Researcher: The target is a type II toxin-antitoxin system PemK/MazF family toxin from Alphaproteobacteria, possibly a single domain of it: MTFEPFDVVVLPFPYSDRLAEKRRPALVVSAAGMGASLERLWVAMITTDRDRRLFGDASIGDPDAAGLPAASIIRASKIATIELTHVVRRAGRLATADQDAARLALKACAGF

The starting nanobody, numbered sequentially along the chain, is: EVQLVESGGGLVQAGGSLRLSCVASGISIRYDIMAWYRQPPGNERDWVATILLGLTSYADSVKGRFTVSRDNAKNTLYLQMNSLEPEDTATYYCWDYSAGIWGQGTLVTVSS

Backbone model:
């Protein structure tokens, strides 16, 4: 039950901008050692909402590798801390090019 | 209408240089995650380079030879290709990760 950065996981909706609890994909962005030590993950939202373009949005070029059935966007500006026990399952892992895009987006959003 | 149009491809001898351009219209790419991909004849599309603001990342096969850059005033993404090798022969595509849009491609042929 360890997750690595750039694993795609299914979990309850991590942001509180909607009250209804739904299962959503999310991108693991925390180091595996953090999860093991704190039993928590940092995740970035994954969404299919193409009508909004936010800074740090990255379209997933290979959704099959990520275990995603539809064209999806990593929203690097929407980060949440979730408890490890709330992860329903691992859906997949980003392909290498998508990992690089996510890495750049996260770095830019974090200000490093 | 949003589109990306690549240009600058052609026939070049090994060891030569080319600069590819990707002009965006209908959107500003200033804050977008932009990438170059290439598709060698009869093969799958391979990632080449990604840029977001001043942050860049490169495939190992092109590091030190290729440079991705952007001119925001011209809304244009560039790929400077130096020390070209026959294995660099491919159709080169520009990709906007933030908008989820491909260009049409430009063919680069490197002869020995």
């Amino acid at each position: 039950m360890t997750f690595e950065p750039f694993d795609v996981v299914v979990l309850p909706f991590p942001y509180s901008d909607r009250l209804a609890e739904k299962r959503r994909p999310a991108l693991v962005v925390s180091a595996a050692g953090m999860g093991a030590s704190l039993e928590r993950l940092w995740v970035a939202m994954i969404t299919t909402d193409r009508d909004r373009r936010l800074f740090g949005d990255a379209s997933i070029g290979d959704p099959d590798a990520a275990g995603l059935p539809a064209a999806s966007i990593i929203r690097a500006s929407k980060i949440a801390t979730i408890e490890l026990t709330h992860v329903v399952r691992r859906a997949g892992r980003l392909a290498t090019a998508d990992q690089d895009a996510a890495r750049l987006a996260l770095k830019a959003c974090a200000g490093f | 209408e949003v589109q990306l149009v690549e240009s600058g491809g052609g026939l070049v001898q090994a060891g030569g240089s080319l600069r590819l351009s990707c002009v965006a219209s209908g959107i500003s790419i200033r804050y977008d995650i932009m990438a170059w991909y290439r598709q060698p004849p009869g093969n799958e599309r391979d990632w080449v380079a990604t840029i977001l603001l001043g942050l860049t990342s490169y495939a190992d096969s092109v590091k030190g030879r290729f440079t991705v850059s952007r001119d925001n005033a011209k809304n244009t993404l560039y790929l400077q290709m130096n020390s070209l090798e026959p294995e660099d022969t491919a159709t080169y595509y520009c990709w906007d990760y933030s908008a989820g849009i491909w260009g049409q491609g430009t063919l680069v042929t490197v002869s020995s």

Modeller: The structures and the effects on binding are all computational predictions, and none has been measured in an experiment.

Researcher: The first candidate is L52T, in the binder's CDR2. What does Leu52 touch?

Modeller: That is unknown, because the starting design, our reference, has no reliable pose. The candidate ranks lower. Threonine is smaller and more polar, but it too leaves the pose uncertain.

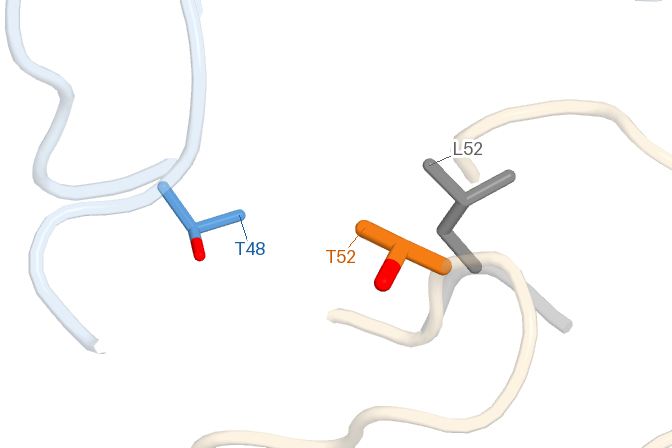
L52T near target Thr48, with the old binder laid onto the new pose, the old side chain gray, the new one orange and target residues blue. In every panel, a dashed line is a polar contact in that particular model; the discussion ignores those that don't recur across predictions.

Researcher: What about I33R, in CDR1?

Modeller: Ile33 has no known partners either. Computed binding goes down. A long, charged side chain replaces a compact hydrophobic one, though no dependable contacts explain the drop.

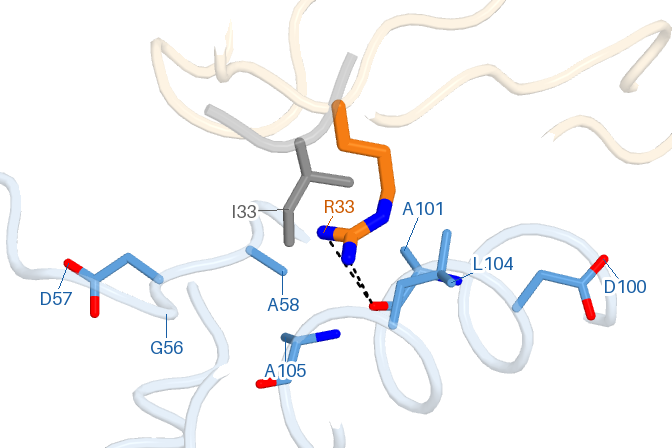
I33R with target residues including Asp57, Ala58, Asp100 and Leu104.

Researcher: And S28T, also in CDR1?

Modeller: Ser28 cannot be placed against the target, and the ranking is essentially unchanged. Threonine keeps the hydroxyl and adds a methyl group, and the pose stays unresolved.

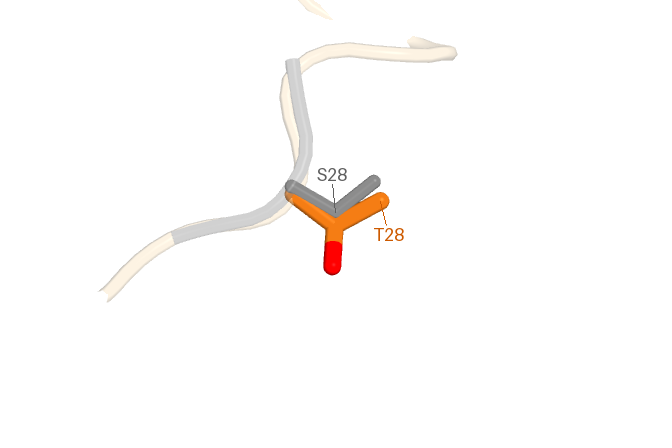
S28T, with no target residue near enough to draw.

Researcher: Suppose D32T in CDR1 comes with Y97K in CDR3.

Modeller: Neither Asp32 nor Tyr97 has established contacts. The pair underperforms in silico. It removes a negative charge and trades a ring for a positive charge, and these effects cannot be separated.

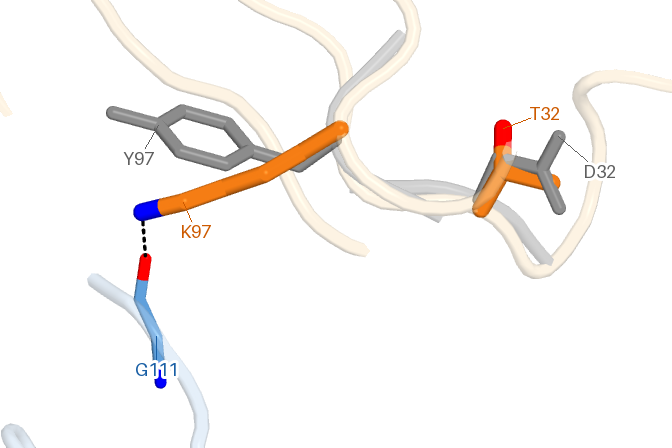
Y97K and D32T with target Gly111, the old binder laid onto the new pose.

Researcher: How does G100L fare, in CDR3?

Modeller: The surroundings of binder Gly100 are uncertain. The replacement is expected to reduce affinity. No clear pose emerges, so lost loop flexibility is only a guess at the cause.

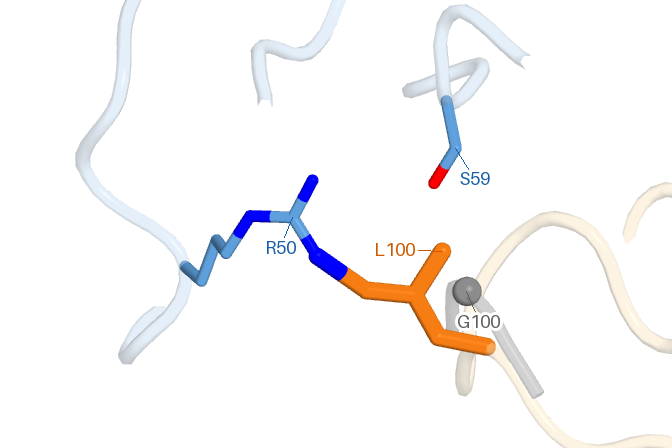
G100L with target Arg50 and Ser59.

Researcher: What happens with S57W, in CDR2?

Modeller: Binder Ser57 has no assignable contacts. This candidate ranks lower, and the bulky ring finds no trustworthy docking site.

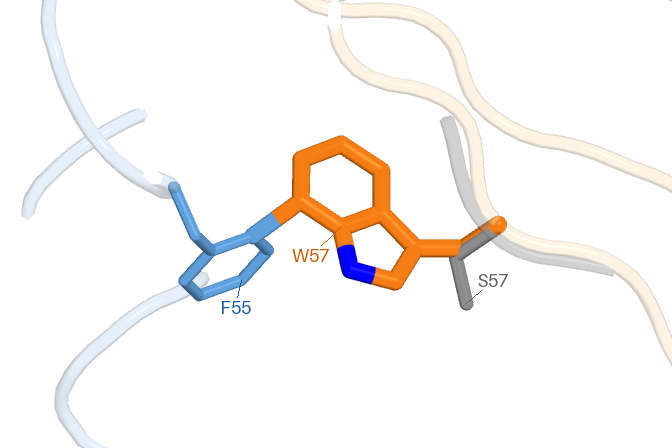
S57W with target Phe55, the old binder laid onto the new pose.

Researcher: And D32E on its own?

Modeller: With Asp32's partners still unknown, computed binding goes down. Glutamate keeps the charge and extends its reach, but the unsettled pose offers no explanation.

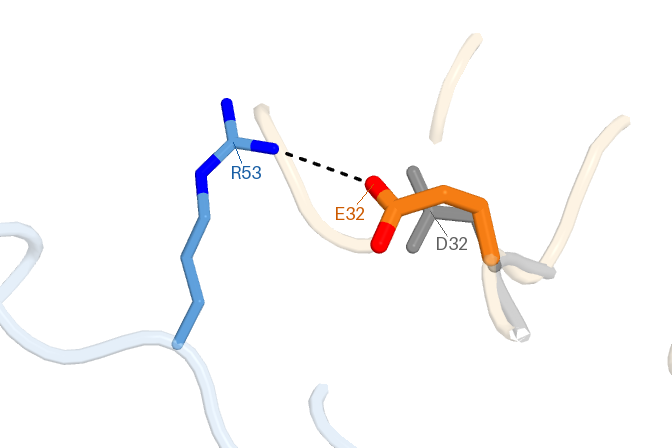
D32E with target Arg53.

Researcher: What about S57V together with G100D?

Modeller: Ser57 and Gly100 remain unplaced in the reference. The combination underperforms in silico. The models give no firm pose and no way to apportion the loss.

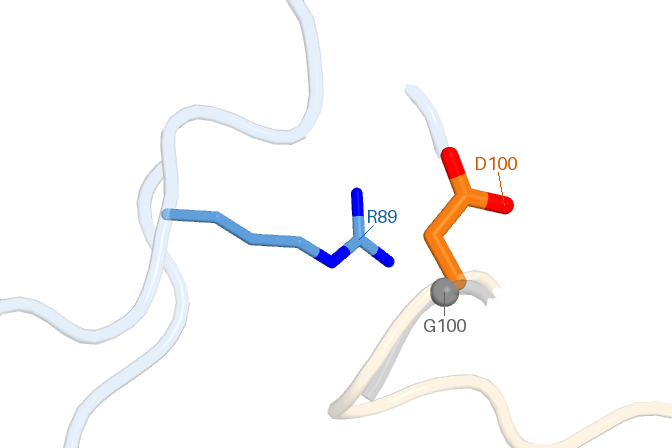
G100D with target Arg89, the old binder laid onto the new pose.

Researcher: Next is A99R, in CDR3.

Modeller: Ala99 has no defined contacts. The candidate ranks higher and becomes the reference. A credible pose now appears, with binder Arg99 lying against target Arg53. Nearby positive charges normally repel, but arginines can stack their flat ends, so packing may outweigh the repulsion.

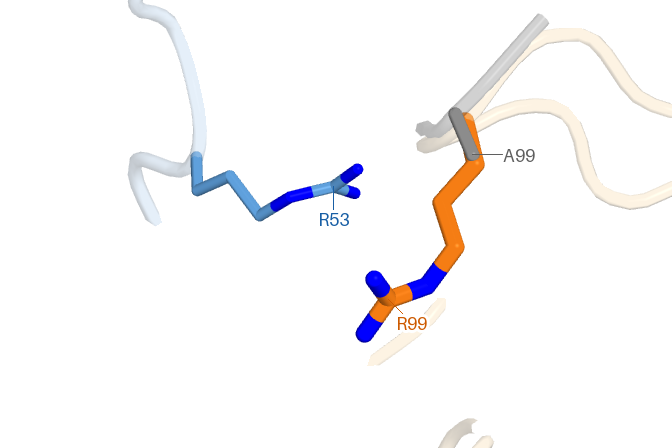
A99R with target Arg53.

Researcher: With Arg99 in place, what does S57R do?

Modeller: Binder Ser57 grazes Asp100 and Leu104 on a target helix. The replacement is expected to reduce affinity sharply, and the pose becomes unreliable. Although arginine could pair with aspartate, there may be too little room. That would also fit the earlier results with tryptophan and valine, both larger than serine.

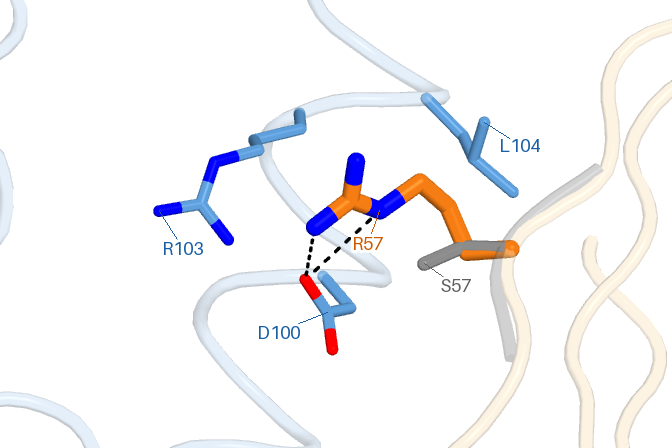
S57R with target Asp100, Arg103 and Leu104.

Researcher: And S98T, in CDR3?

Modeller: Binder Ser98 only brushes Asp57 and Ser59 on a target strand. Computed binding goes up, so Thr98 joins the reference. It rests against Asp57 and hydrogen-bonds to that residue's backbone, while its own backbone bonds to target Arg53. Binder Tyr97 also gains a hydrogen bond to the backbone of target Asp98. The added methyl probably improves packing and steadies the loop.

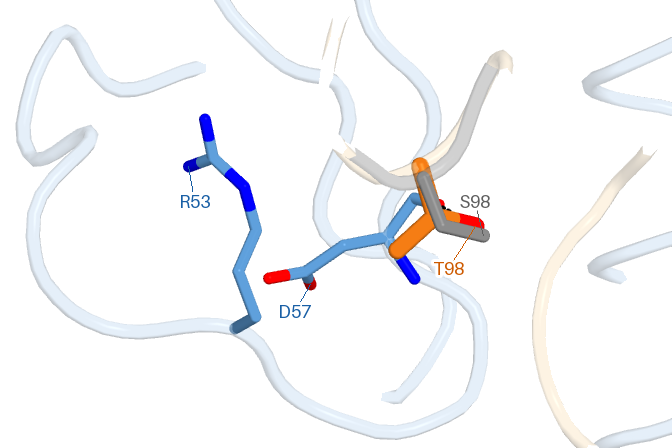
S98T with target Arg53 and Asp57.

Researcher: What about Y31F, in CDR1?

Modeller: Binder Tyr31 sits against Phe55 in a target loop. The candidate ranks about level, and the reference keeps tyrosine. Phenylalanine makes the same contact, suggesting that the hydroxyl contributes little.

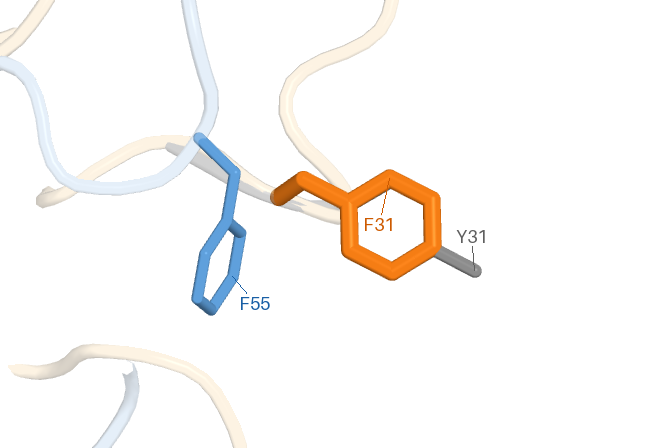
Y31F with target Phe55.

Researcher: How about L52R?

Modeller: Binder Leu52 now nestles against Leu104, Ala105 and Ala108 on the target helix. Computed binding goes down steeply, and no convincing pose remains. This nonpolar patch probably cannot accommodate a charged group. Threonine's earlier result also fits a preference for a sizeable hydrophobic side chain.

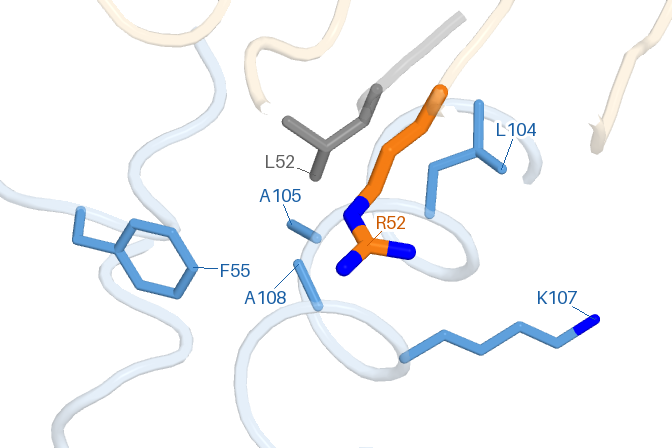
L52R with target Phe55, Leu104, Ala105, Lys107 and Ala108.

Researcher: What does R99Y give?

Modeller: In the current reference, the backbone of binder Arg99 hydrogen-bonds to target Arg53. The candidate ranks far lower. Tyrosine only skims target Arg53 and Ser59, binder Thr98 stops packing against Asp57, and binder Tyr97 loses its bond to the Asp98 backbone. Arginine may support a loop arrangement that neither alanine nor tyrosine holds as well.

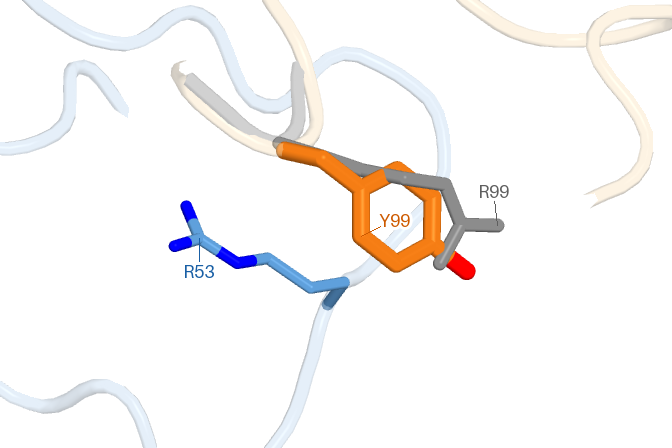
R99Y with target Arg53.

Researcher: And I33L combined with T98S?

Modeller: Binder Ile33 touches target Ala58, while Thr98 bonds to Arg53 and Asp57 and leans on the latter. The pair underperforms badly in silico. Leu33 reaches target Ala101 and Leu104 as well as Ala58. Ser98 keeps the hydrogen bonds but loses the packing, and Tyr97's bond to the target's Asp98 backbone disappears. The earlier comparison of serine and threonine suggests that the missing methyl contributes, but leucine's share is unknown.

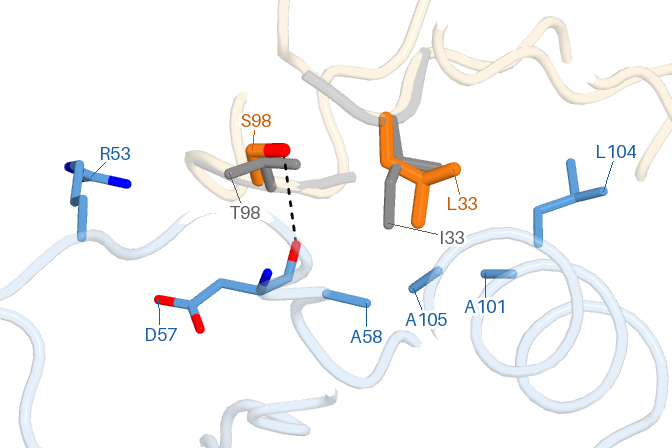
I33L and T98S with target Arg53, Asp57, Ala58, Ala101, Leu104 and Ala105.

Researcher: What about G54D in CDR2 with Y97Q?

Modeller: Binder Gly54 makes no consistent contact. Binder Tyr97 lies against target Ser59 and Ala101, and its backbone bonds to Ser59. It also hydrogen-bonds to the target's Asp98 side chain and the backbones of Ala97 and Asp98.

This pair is expected to enhance affinity and becomes the reference. Asp54 has no stable partner either. Gln97 keeps the Ser59 contacts and the bond to the Asp98 side chain, giving up the Ala101 packing and the bonds to the helix backbone. It adds packing against target Ala58 and a side-chain bond to Ser59's backbone. Binder Leu55 now meets target Leu104, and binder Trp95 meets target Gly61. A slimmer amide may fit the strand more closely, but neither replacement is tested alone.

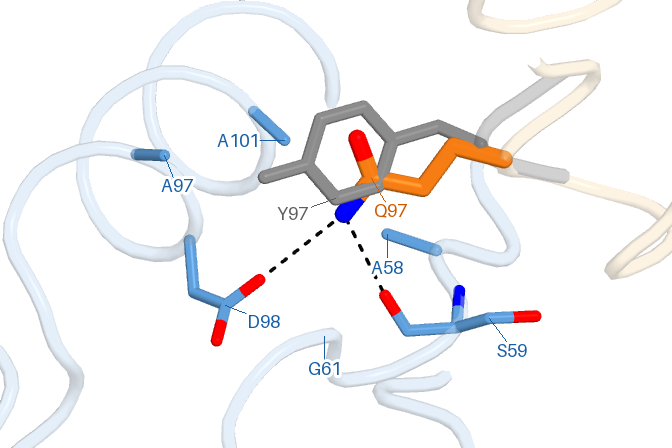
Y97Q with target Ala58, Ser59, Gly61, Ala97, Asp98 and Ala101.

Researcher: Which design is best overall?

Modeller: The one carrying G54D, Y97Q, S98T and A99R. It ranks far higher than the start, with a moderately confident predicted interface. Its sequence is: EVQLVESGGGLVQAGGSLRLSCVASGISIRYDIMAWYRQPPGNERDWVATILLDLTSYADSVKGRFTVSRDNAKNTLYLQMNSLEPEDTATYYCWDQTRGIWGQGTLVTVSS

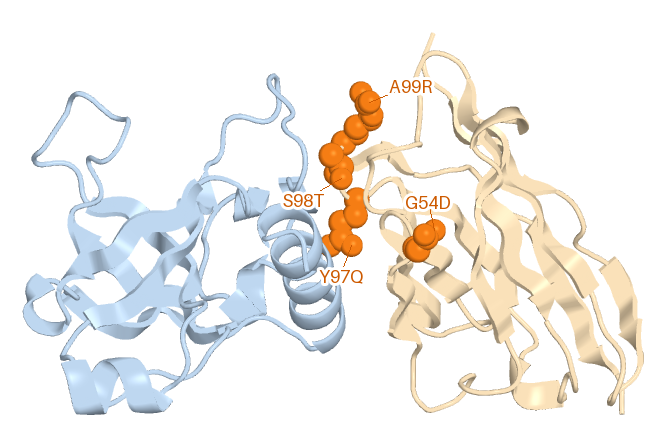
The whole final complex, with the target pale blue, the binder pale orange and side chains that differ from the start as orange spheres.

Researcher: What does this target want from a binder?

Modeller: The predictions favor hydrogen bonding along the target strand from Asp57 to Ser59, with hydrophobic packing beside it. In the binder, that means threonine at 98 against target Asp57 and arginine at 99, near target Arg53. Position 97 appears to suit a side chain that hydrogen-bonds to target Asp98, with glutamine favored at least alongside Asp54.

On the target's helical surface, binder Leu52 covers Leu104, Ala105 and Ala108, supported by Thr50 and Leu55, while framework Trp47 lies against Ala97 and Asp100. Target Phe55 takes binder Leu53 and an aromatic ring at 31, either tyrosine or phenylalanine. Binder Ile33 covers target Ala58.

The predictions argue against arginine or threonine at binder position 52, bulk at 57, serine at 98 and tyrosine at 99. More tentatively, because those poses are uncertain, they also favor keeping binder Asp32, Ile33 and Gly100.